Side-chain swaps in a nanobody against a plasmid stabilization protein

The binder covers a mostly helical face of a plasmid stabilization protein from the Bacteroidota/Chlorobiota group, along with a strand near the start of the chain. This surface mixes acidic side chains with hydrophobic ones. All structures and binding outcomes described here come from computation, not measurement.

Target sequence: MKLVLHSKASHELEDITEWYENKEPGLGADFILDFEISLQTIKRHPESGTPLTPNERRFSLSKFPYGIIYSLDIDGIIVFAIMHIKRKPDYWSSRKEI

Starting nanobody (VHH) sequence: QVQLQESGGGLVQAGGSLRLSCAAAGRTYLILYMGWFRQAPGKEREFVGTMNRFDGTTYYADSVKGRFIISRDNAKNTVYLQMNSLKPEDTAVYYCAAAPVLFTDTPTNAYWGQGTQVTVSS

The predicted pose of the binder on its target:
Amino acid sequence: MKLVLHSKASHELEDITEWYENKEPGLGADFILDFEISLQTIKRHPESGTPLTPNERRFSLSKFPYGIIYSLDIDGIIVFAIMHIKRKPDYWSSRKEI
Amino acid sequence: QVQLQESGGGLVQAGGSLRLSCAAAGRTYLILYMGWFRQAPGKEREFVGTMNRFDGTTYYADSVKGRFIISRDNAKNTVYLQMNSLKPEDTAVYYCAAAPVLFTDTPTNAYWGQGTQVTVSS
Repeated sequence: MKLVLHSKASHELEDITEWYENKEPGLGADFILDFEISLQTIKRHPESGTPLTPNERRFSLSKFPYGIIYSLDIDGIIVFAIMHIKRKPDYWSSRKEI
Repeated sequence: QVQLQESGGGLVQAGGSLRLSCAAAGRTYLILYMGWFRQAPGKEREFVGTMNRFDGTTYYADSVKGRFIISRDNAKNTVYLQMNSLKPEDTAVYYCAAAPVLFTDTPTNAYWGQGTQVTVSS
């Protein structure tokens, strides 16, 4: 199954990873690994995320306070955001328009 | 930002071997996968193979499986592509690619090197 990150989700991934790496060397790599393992789980079990809207779901990371916001359709998975658990739940909604 | 530099390209006869290198510099904590794409004249860029830098797991295109081997040197933030049993159809510009997530198609969020030419003569 194909999985694509929206460009703004890619930017969030970089920003969050850098933030953790600045807190402690190696912590950014730990974040990337948790994110990748979560993505692999989503690819194997696309309906495992908690529904947010009819078409979008949230999958929580295991070790970090973030969730992956993604959609599933016939062509695959689109990741729209990597959202901190305390952030406004719909800030990513404009990203659905590409 | 991550910078990638390829080296090791050149001219080799069919059946021969060549080893490419790709060194990563900069914010290397942003990348989990490093790998290779290639582009022959008049063709789209195609996946060759990639490696998870942390556990060493590799993925290869069917056209190169068994002939090409990816390895790495963690101390140098470098991955290598050992190309054996080369064929004229392996002639292409080879690009190093790095990304935070697994890629087997051309990724939209990867870092790219400048490319190194590999020419296999018959």

Residues are numbered sequentially along each chain, not by an antibody scheme, and every swap is in the binder. Initially, CDR1 lies along the target's helices: binder R27 forms a salt bridge with target E18, binder Y29 and L30 cover the stretch from target E14 to E21, and binder L32 and Y33 meet target E36. In CDR2, F54 rests on target A29. In CDR3, P100 and V101 contact target L13, F35 and L39, while D105 pairs with target K2.

The first candidate carries D105Y, which is predicted to stabilize the complex. The aspartate's salt bridge with target K2 gives way to a tyrosine that lies against target L3, L39 and K43, with a backbone hydrogen bond to target L5. Covering nonpolar surface probably pays better here than an ion pair that competes with water. This candidate becomes the best design so far.

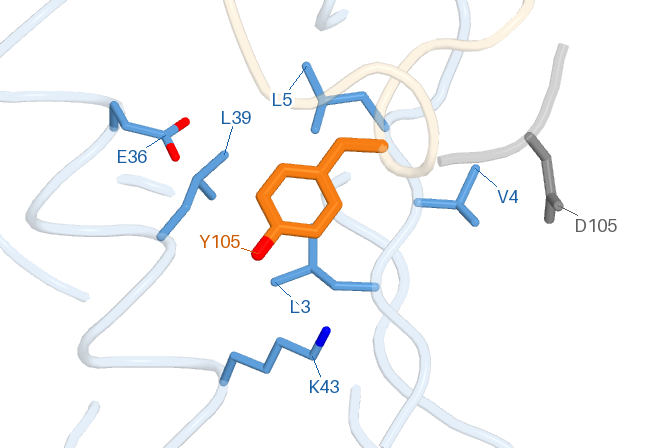
D105Y beside target L3, L5, L39 and K43, with the old side chain gray, the new one orange and target residues blue. Each close-up shows one of several predicted models, with close polar atoms joined by dashes; the discussion ignores those that don't recur across predictions.

For L102I, Y105N and N109L together, the predicted effect is strongly negative. Binder positions 102 and 109 only graze the target before and after, but N105 keeps none of the tyrosine's contacts. That loss is the likeliest cause, although the swaps are not separated.

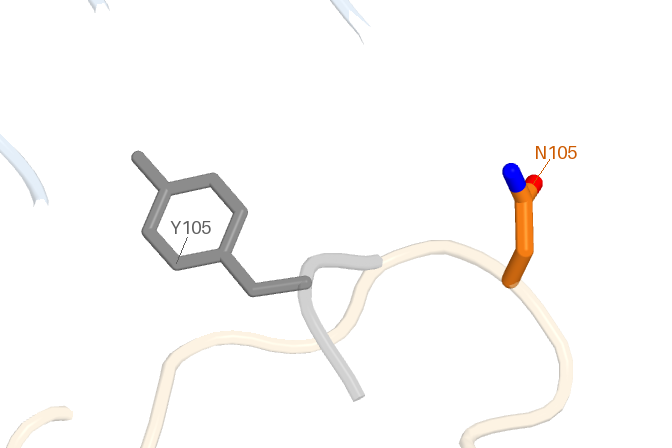
Y105N, with the old binder laid onto the new pose and no target residue near enough to draw.

V101P is predicted to destabilize the complex severely. The valine sits against target F35 and L39, whereas the proline variant cannot be placed reliably on the target. Proline restricts the backbone and may distort CDR3 at this hydrophobic contact.

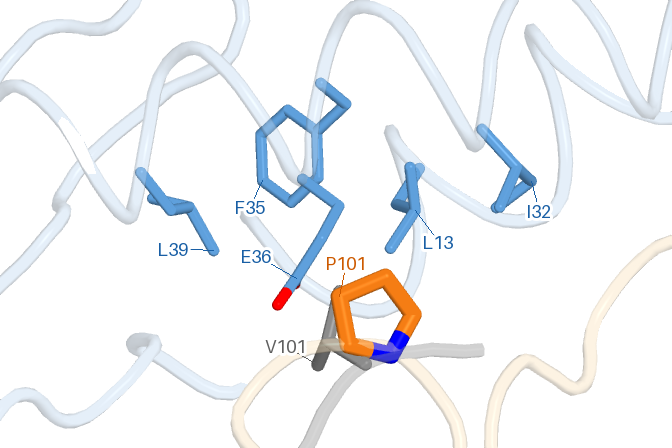
V101P with target L13, I32, F35, E36 and L39.

Combining A99S, L102R and Y105D is predicted to be very damaging. Binder position 99 has no lasting contact either way. R102 gains a hydrogen bond to target Q40 but brings its positive charge near target K43, and D105 loses the tyrosine's hold. Binder Y29 also loses its hydrogen bond to target E18. Both repulsion and lost packing may contribute.

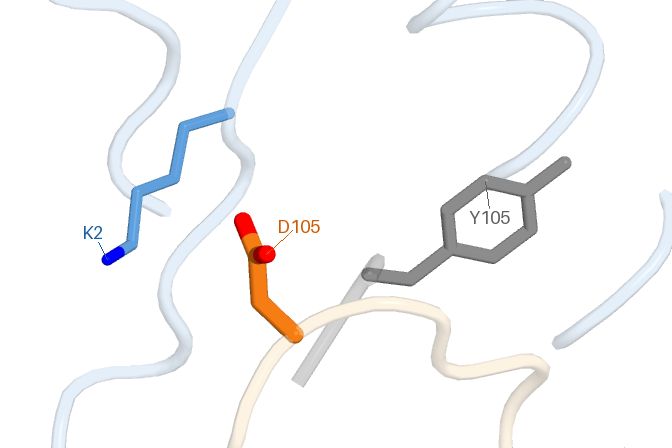
Y105D near target K2, with the old binder laid onto the new pose.

L102N alone is predicted to be tolerated, with essentially no change. Both side chains merely brush target E36, suggesting a peripheral position. Other contacts rearrange: binder Y105 gains a hydrogen bond to target E36 and loses its backbone bond to target L5, while binder T106 bonds to the backbone of target L3. The swap is not kept.

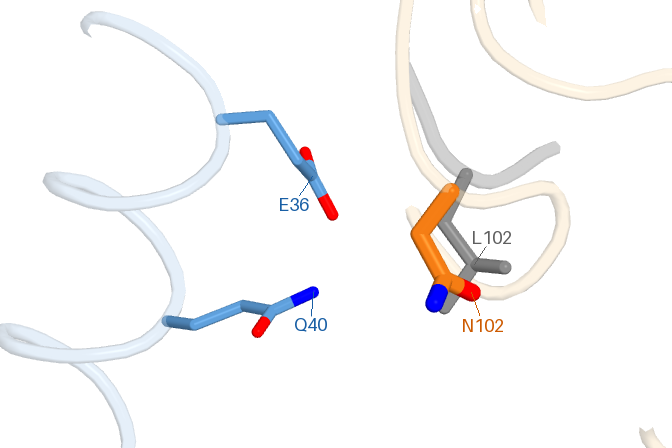
L102N next to target E36 and Q40.

With T106M, the predicted effect is neutral. Threonine hardly reaches target S10, while the longer methionine settles against target L5 and S10. The added contact brings no evident benefit, and threonine stays.

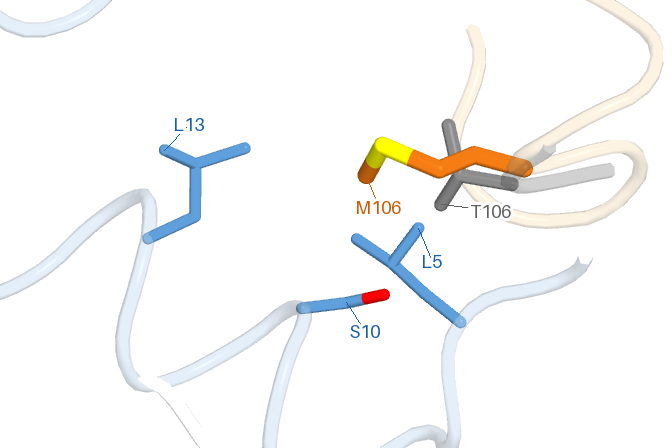
T106M with target L5, S10 and L13.

The pair L30S and L102N is predicted to destabilize the complex. Binder L30 lies on target E14 and T17, whereas serine only skims target T17 and I32. Binder Y29 also loses its hydrogen bond to target E18, and binder V101 its contact with target L39. Since L102N alone is neutral, the smaller, polar side chain at 30 is probably responsible.

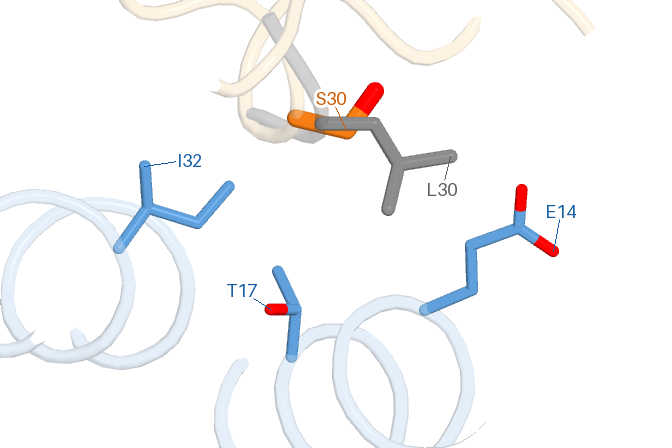
L30S with target E14, T17 and I32.

Y29Q has a strongly negative predicted effect. The tyrosine hydrogen-bonds to target E18 and rests against target E18 and E21, and with glutamine no dependable binding mode emerges. A flexible amide can donate hydrogen bonds but presumably cannot replace the broad, rigid ring.

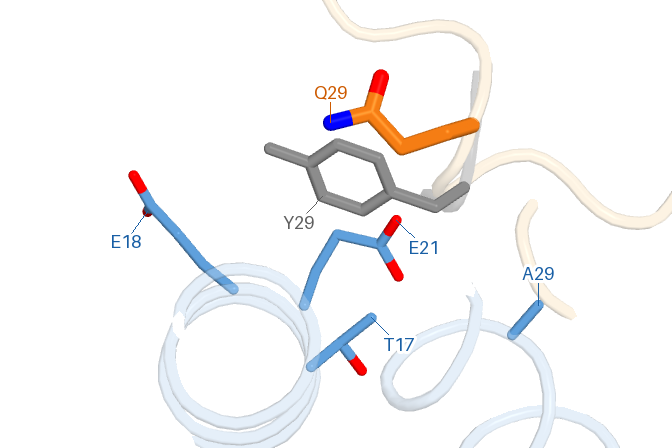
Y29Q with target T17, E18, E21 and A29.

The next candidate, Y33L, is predicted to be highly damaging. Binder Y33 both leans on target E36 and hydrogen-bonds to it, and the leucine variant's position on the target is uncertain. Leucine has neither ring nor hydroxyl, so it is probably a poor partner for this glutamate.

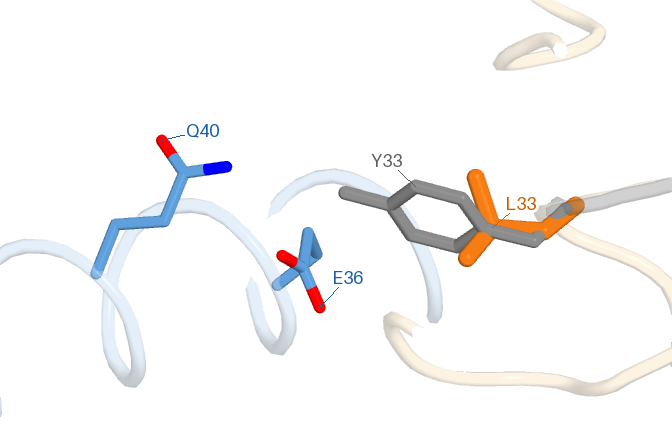
Y33L beside target E36 and Q40.

Together, F54G, Y105D and T106Y have a negative predicted effect. Glycine gives up the contact that binder F54 now makes with target L33, and neither D105 nor Y106 engages the target steadily. A tyrosine one place along does not appear to replace Y105, though no single swap can be blamed.

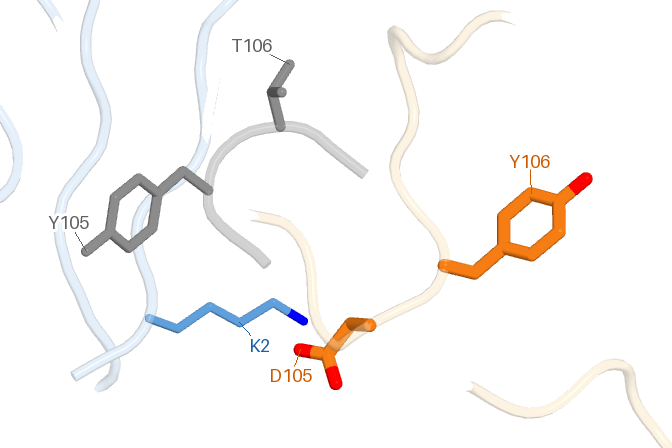
Y105D and T106Y near target K2, with the old binder laid onto the new pose.

Y105S is predicted to destabilize the complex greatly. The packing on target L3, L39 and K43 disappears, as does the backbone bond to target L5. This swap isolates position 105, and suggests that a hydroxyl is of little use without the ring that fills the site.

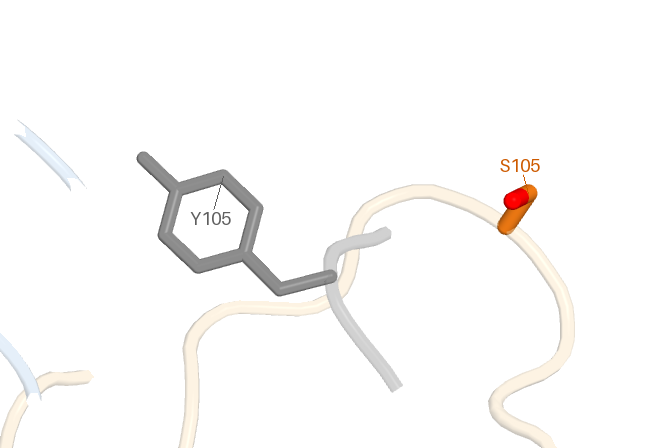
Y105S, with the old binder laid onto the new pose and no target residue within drawing range.

Y29W with N109H is predicted to be severely damaging. Tryptophan preserves the tyrosine's contacts with target E18 and E21, and H109 rests on target S10, so the local contacts do not explain the result. Farther away, binder Y105 loses target L3, L5 and L39, which hints at a shifted pose that either swap could cause.

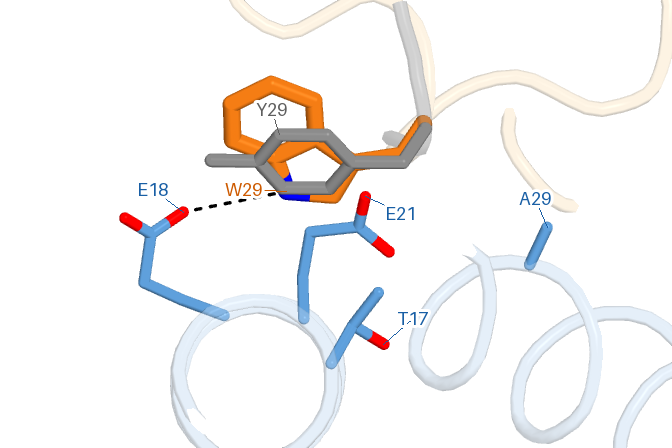
Y29W with target T17, E18, E21 and A29.

For I31W, the predicted effect is sharply negative. Isoleucine lightly touches target I32, and tryptophan makes no persistent contact. So small a loss does not account for the outcome; the bulky ring may instead disturb the shape of CDR1.

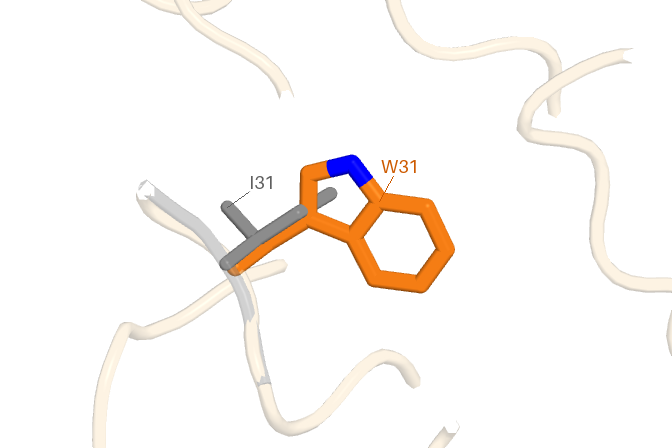
I31W, with no target residue close enough to show.

F54A with T106Q is predicted to be advantageous. Alanine still contacts target L33, so the phenyl ring seems dispensable. Glutamine reaches farther than threonine, packing against target L5 and hydrogen-bonding to target S10. It thus adds a polar bond that methionine does not, but the gain cannot be assigned to one swap. Both are carried into the new best design so far.

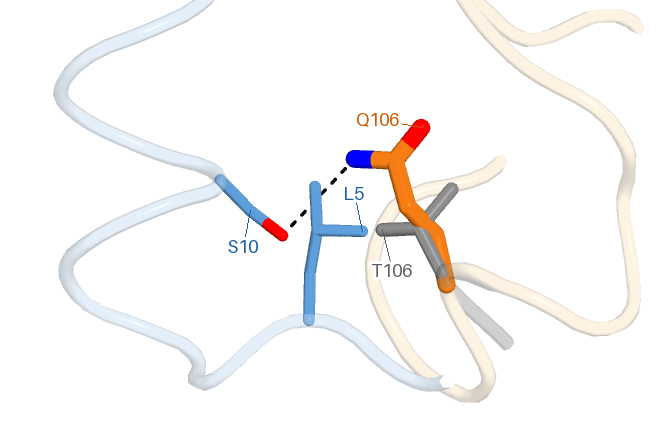
T106Q with target L5 and S10.

Y29F, L30R and L102P together are predicted to destabilize the complex heavily. Lacking the hydroxyl, F29 loses the hydrogen bond to target E18 and only grazes target E21 and N22. R30 forms a salt bridge with target E18 but abandons target E14 and T17, while position 102 stays peripheral. Binder L32 and A54 also leave target L33. The new ion pair apparently cannot offset these losses.

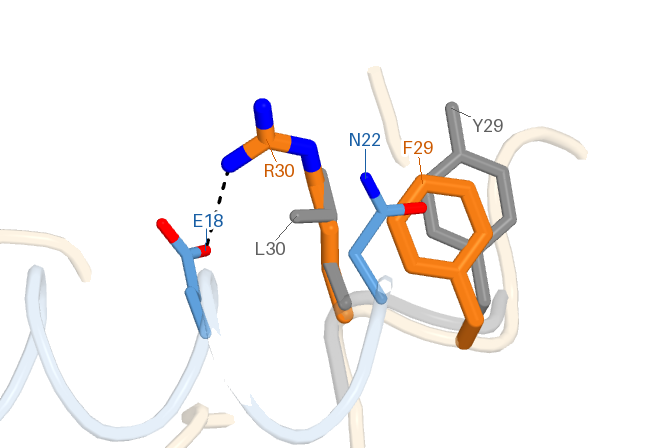
Y29F and L30R near target E18 and N22, with the old binder laid onto the new pose.

P100F is predicted to be very damaging. Proline nestles against target L13 and I32, and the phenylalanine variant has no trustworthy docked arrangement. The larger ring may not fit, or CDR3 may depend on proline's rigidity.

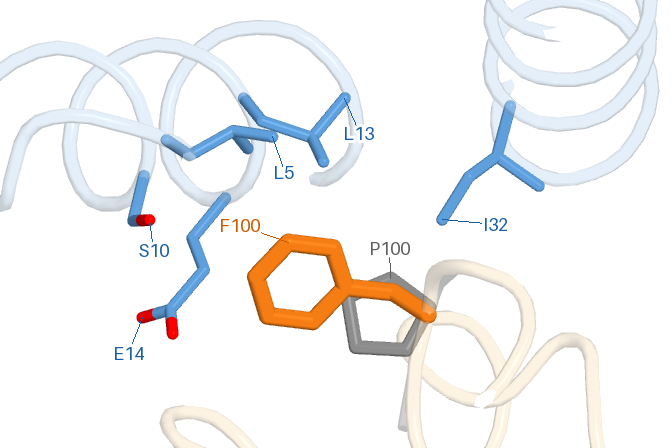
P100F among target L5, S10, L13, E14 and I32.

The predicted effect of R27K, D55T and L102N is positive. Lysine keeps the salt bridge with target E18 and adds packing against it. T55 just reaches target L33 and removes a negative charge near an acidic surface, while N102 remains marginal. Binder Y105 trades its contacts with target L5 and K43 for packing and a hydrogen bond at target E36; binder Q106 gains target K2, and binder P100 loses target L13. L102N was neutral in an earlier background, so the other swaps may matter more, but neither is tested alone. All three pass into the best design so far.

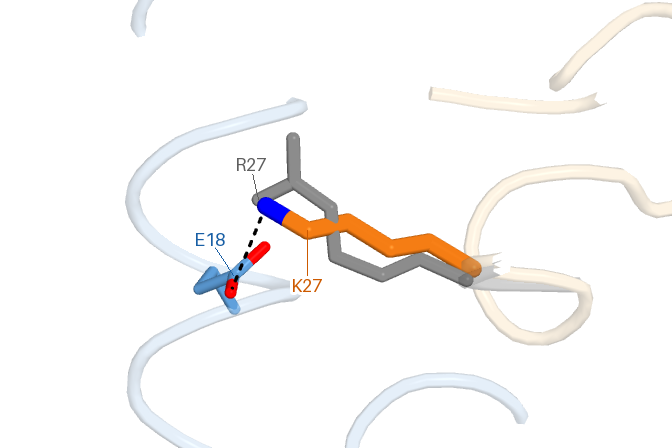
R27K beside target E18.

Y29T is predicted to destabilize the complex. Threonine contacts target E21 and G28 but loses both the packing and the hydrogen bond at target E18, probably because it is too short.

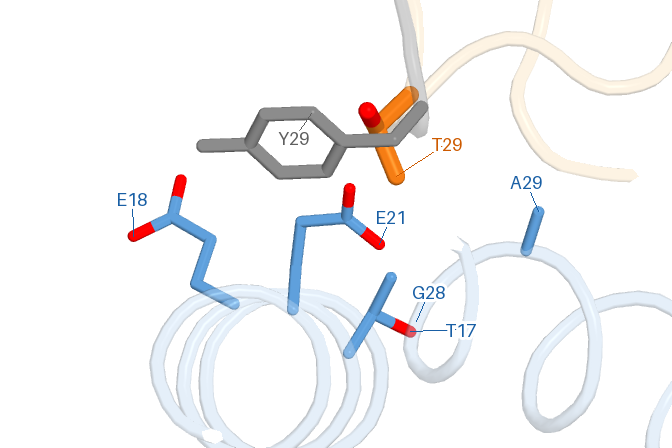
Y29T with target T17, E18, E21, G28 and A29.

The best design overall carries R27K, F54A, D55T, L102N, D105Y and T106Q. Its interface is modelled with confidence, and it is predicted to form a far more stable complex than the starting nanobody.

Final sequence: QVQLQESGGGLVQAGGSLRLSCAAAGKTYLILYMGWFRQAPGKEREFVGTMNRATGTTYYADSVKGRFIISRDNAKNTVYLQMNSLKPEDTAVYYCAAAPVNFTYQPTNAYWGQGTQVTVSS

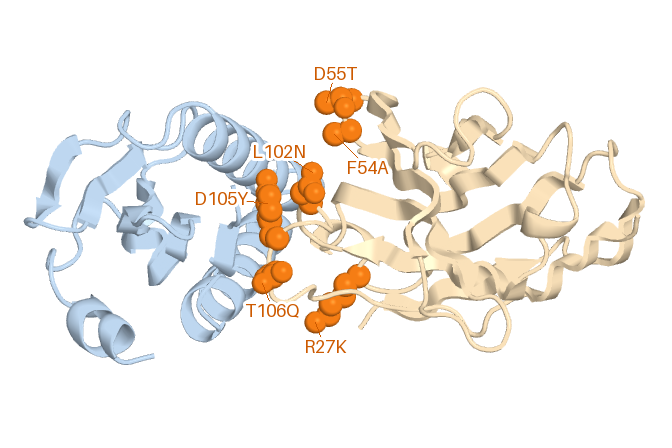
The whole final complex, with the target pale blue, the binder pale orange and side chains that differ from the start as orange spheres.

Against this target, the predictions favor tyrosines at three binder positions: Y29 on target E18 and E21, Y33 on target E36, and Y105 on target L3, E36 and L39. Each combines packing with a hydrogen bond to a glutamate. Around them, the favored design has a positive side chain at binder position 27 for target E18, leucine at 30 for target E14 and T17, leucine at 32 for target I32, L33 and E36, and valine at 101 for target F35. Binder Q106 pairs with the backbone of target L3 and L5 in the final model, and alanine suffices at 54 against target L33. Binder position 102 accepts leucine or asparagine.

The predictions disfavor replacing any of the three tyrosines, especially with a short polar residue at 105. They also argue against serine at 30, large aromatic rings at 31 or 100, proline at 101 and, more tentatively, salt bridges gained at the expense of packing.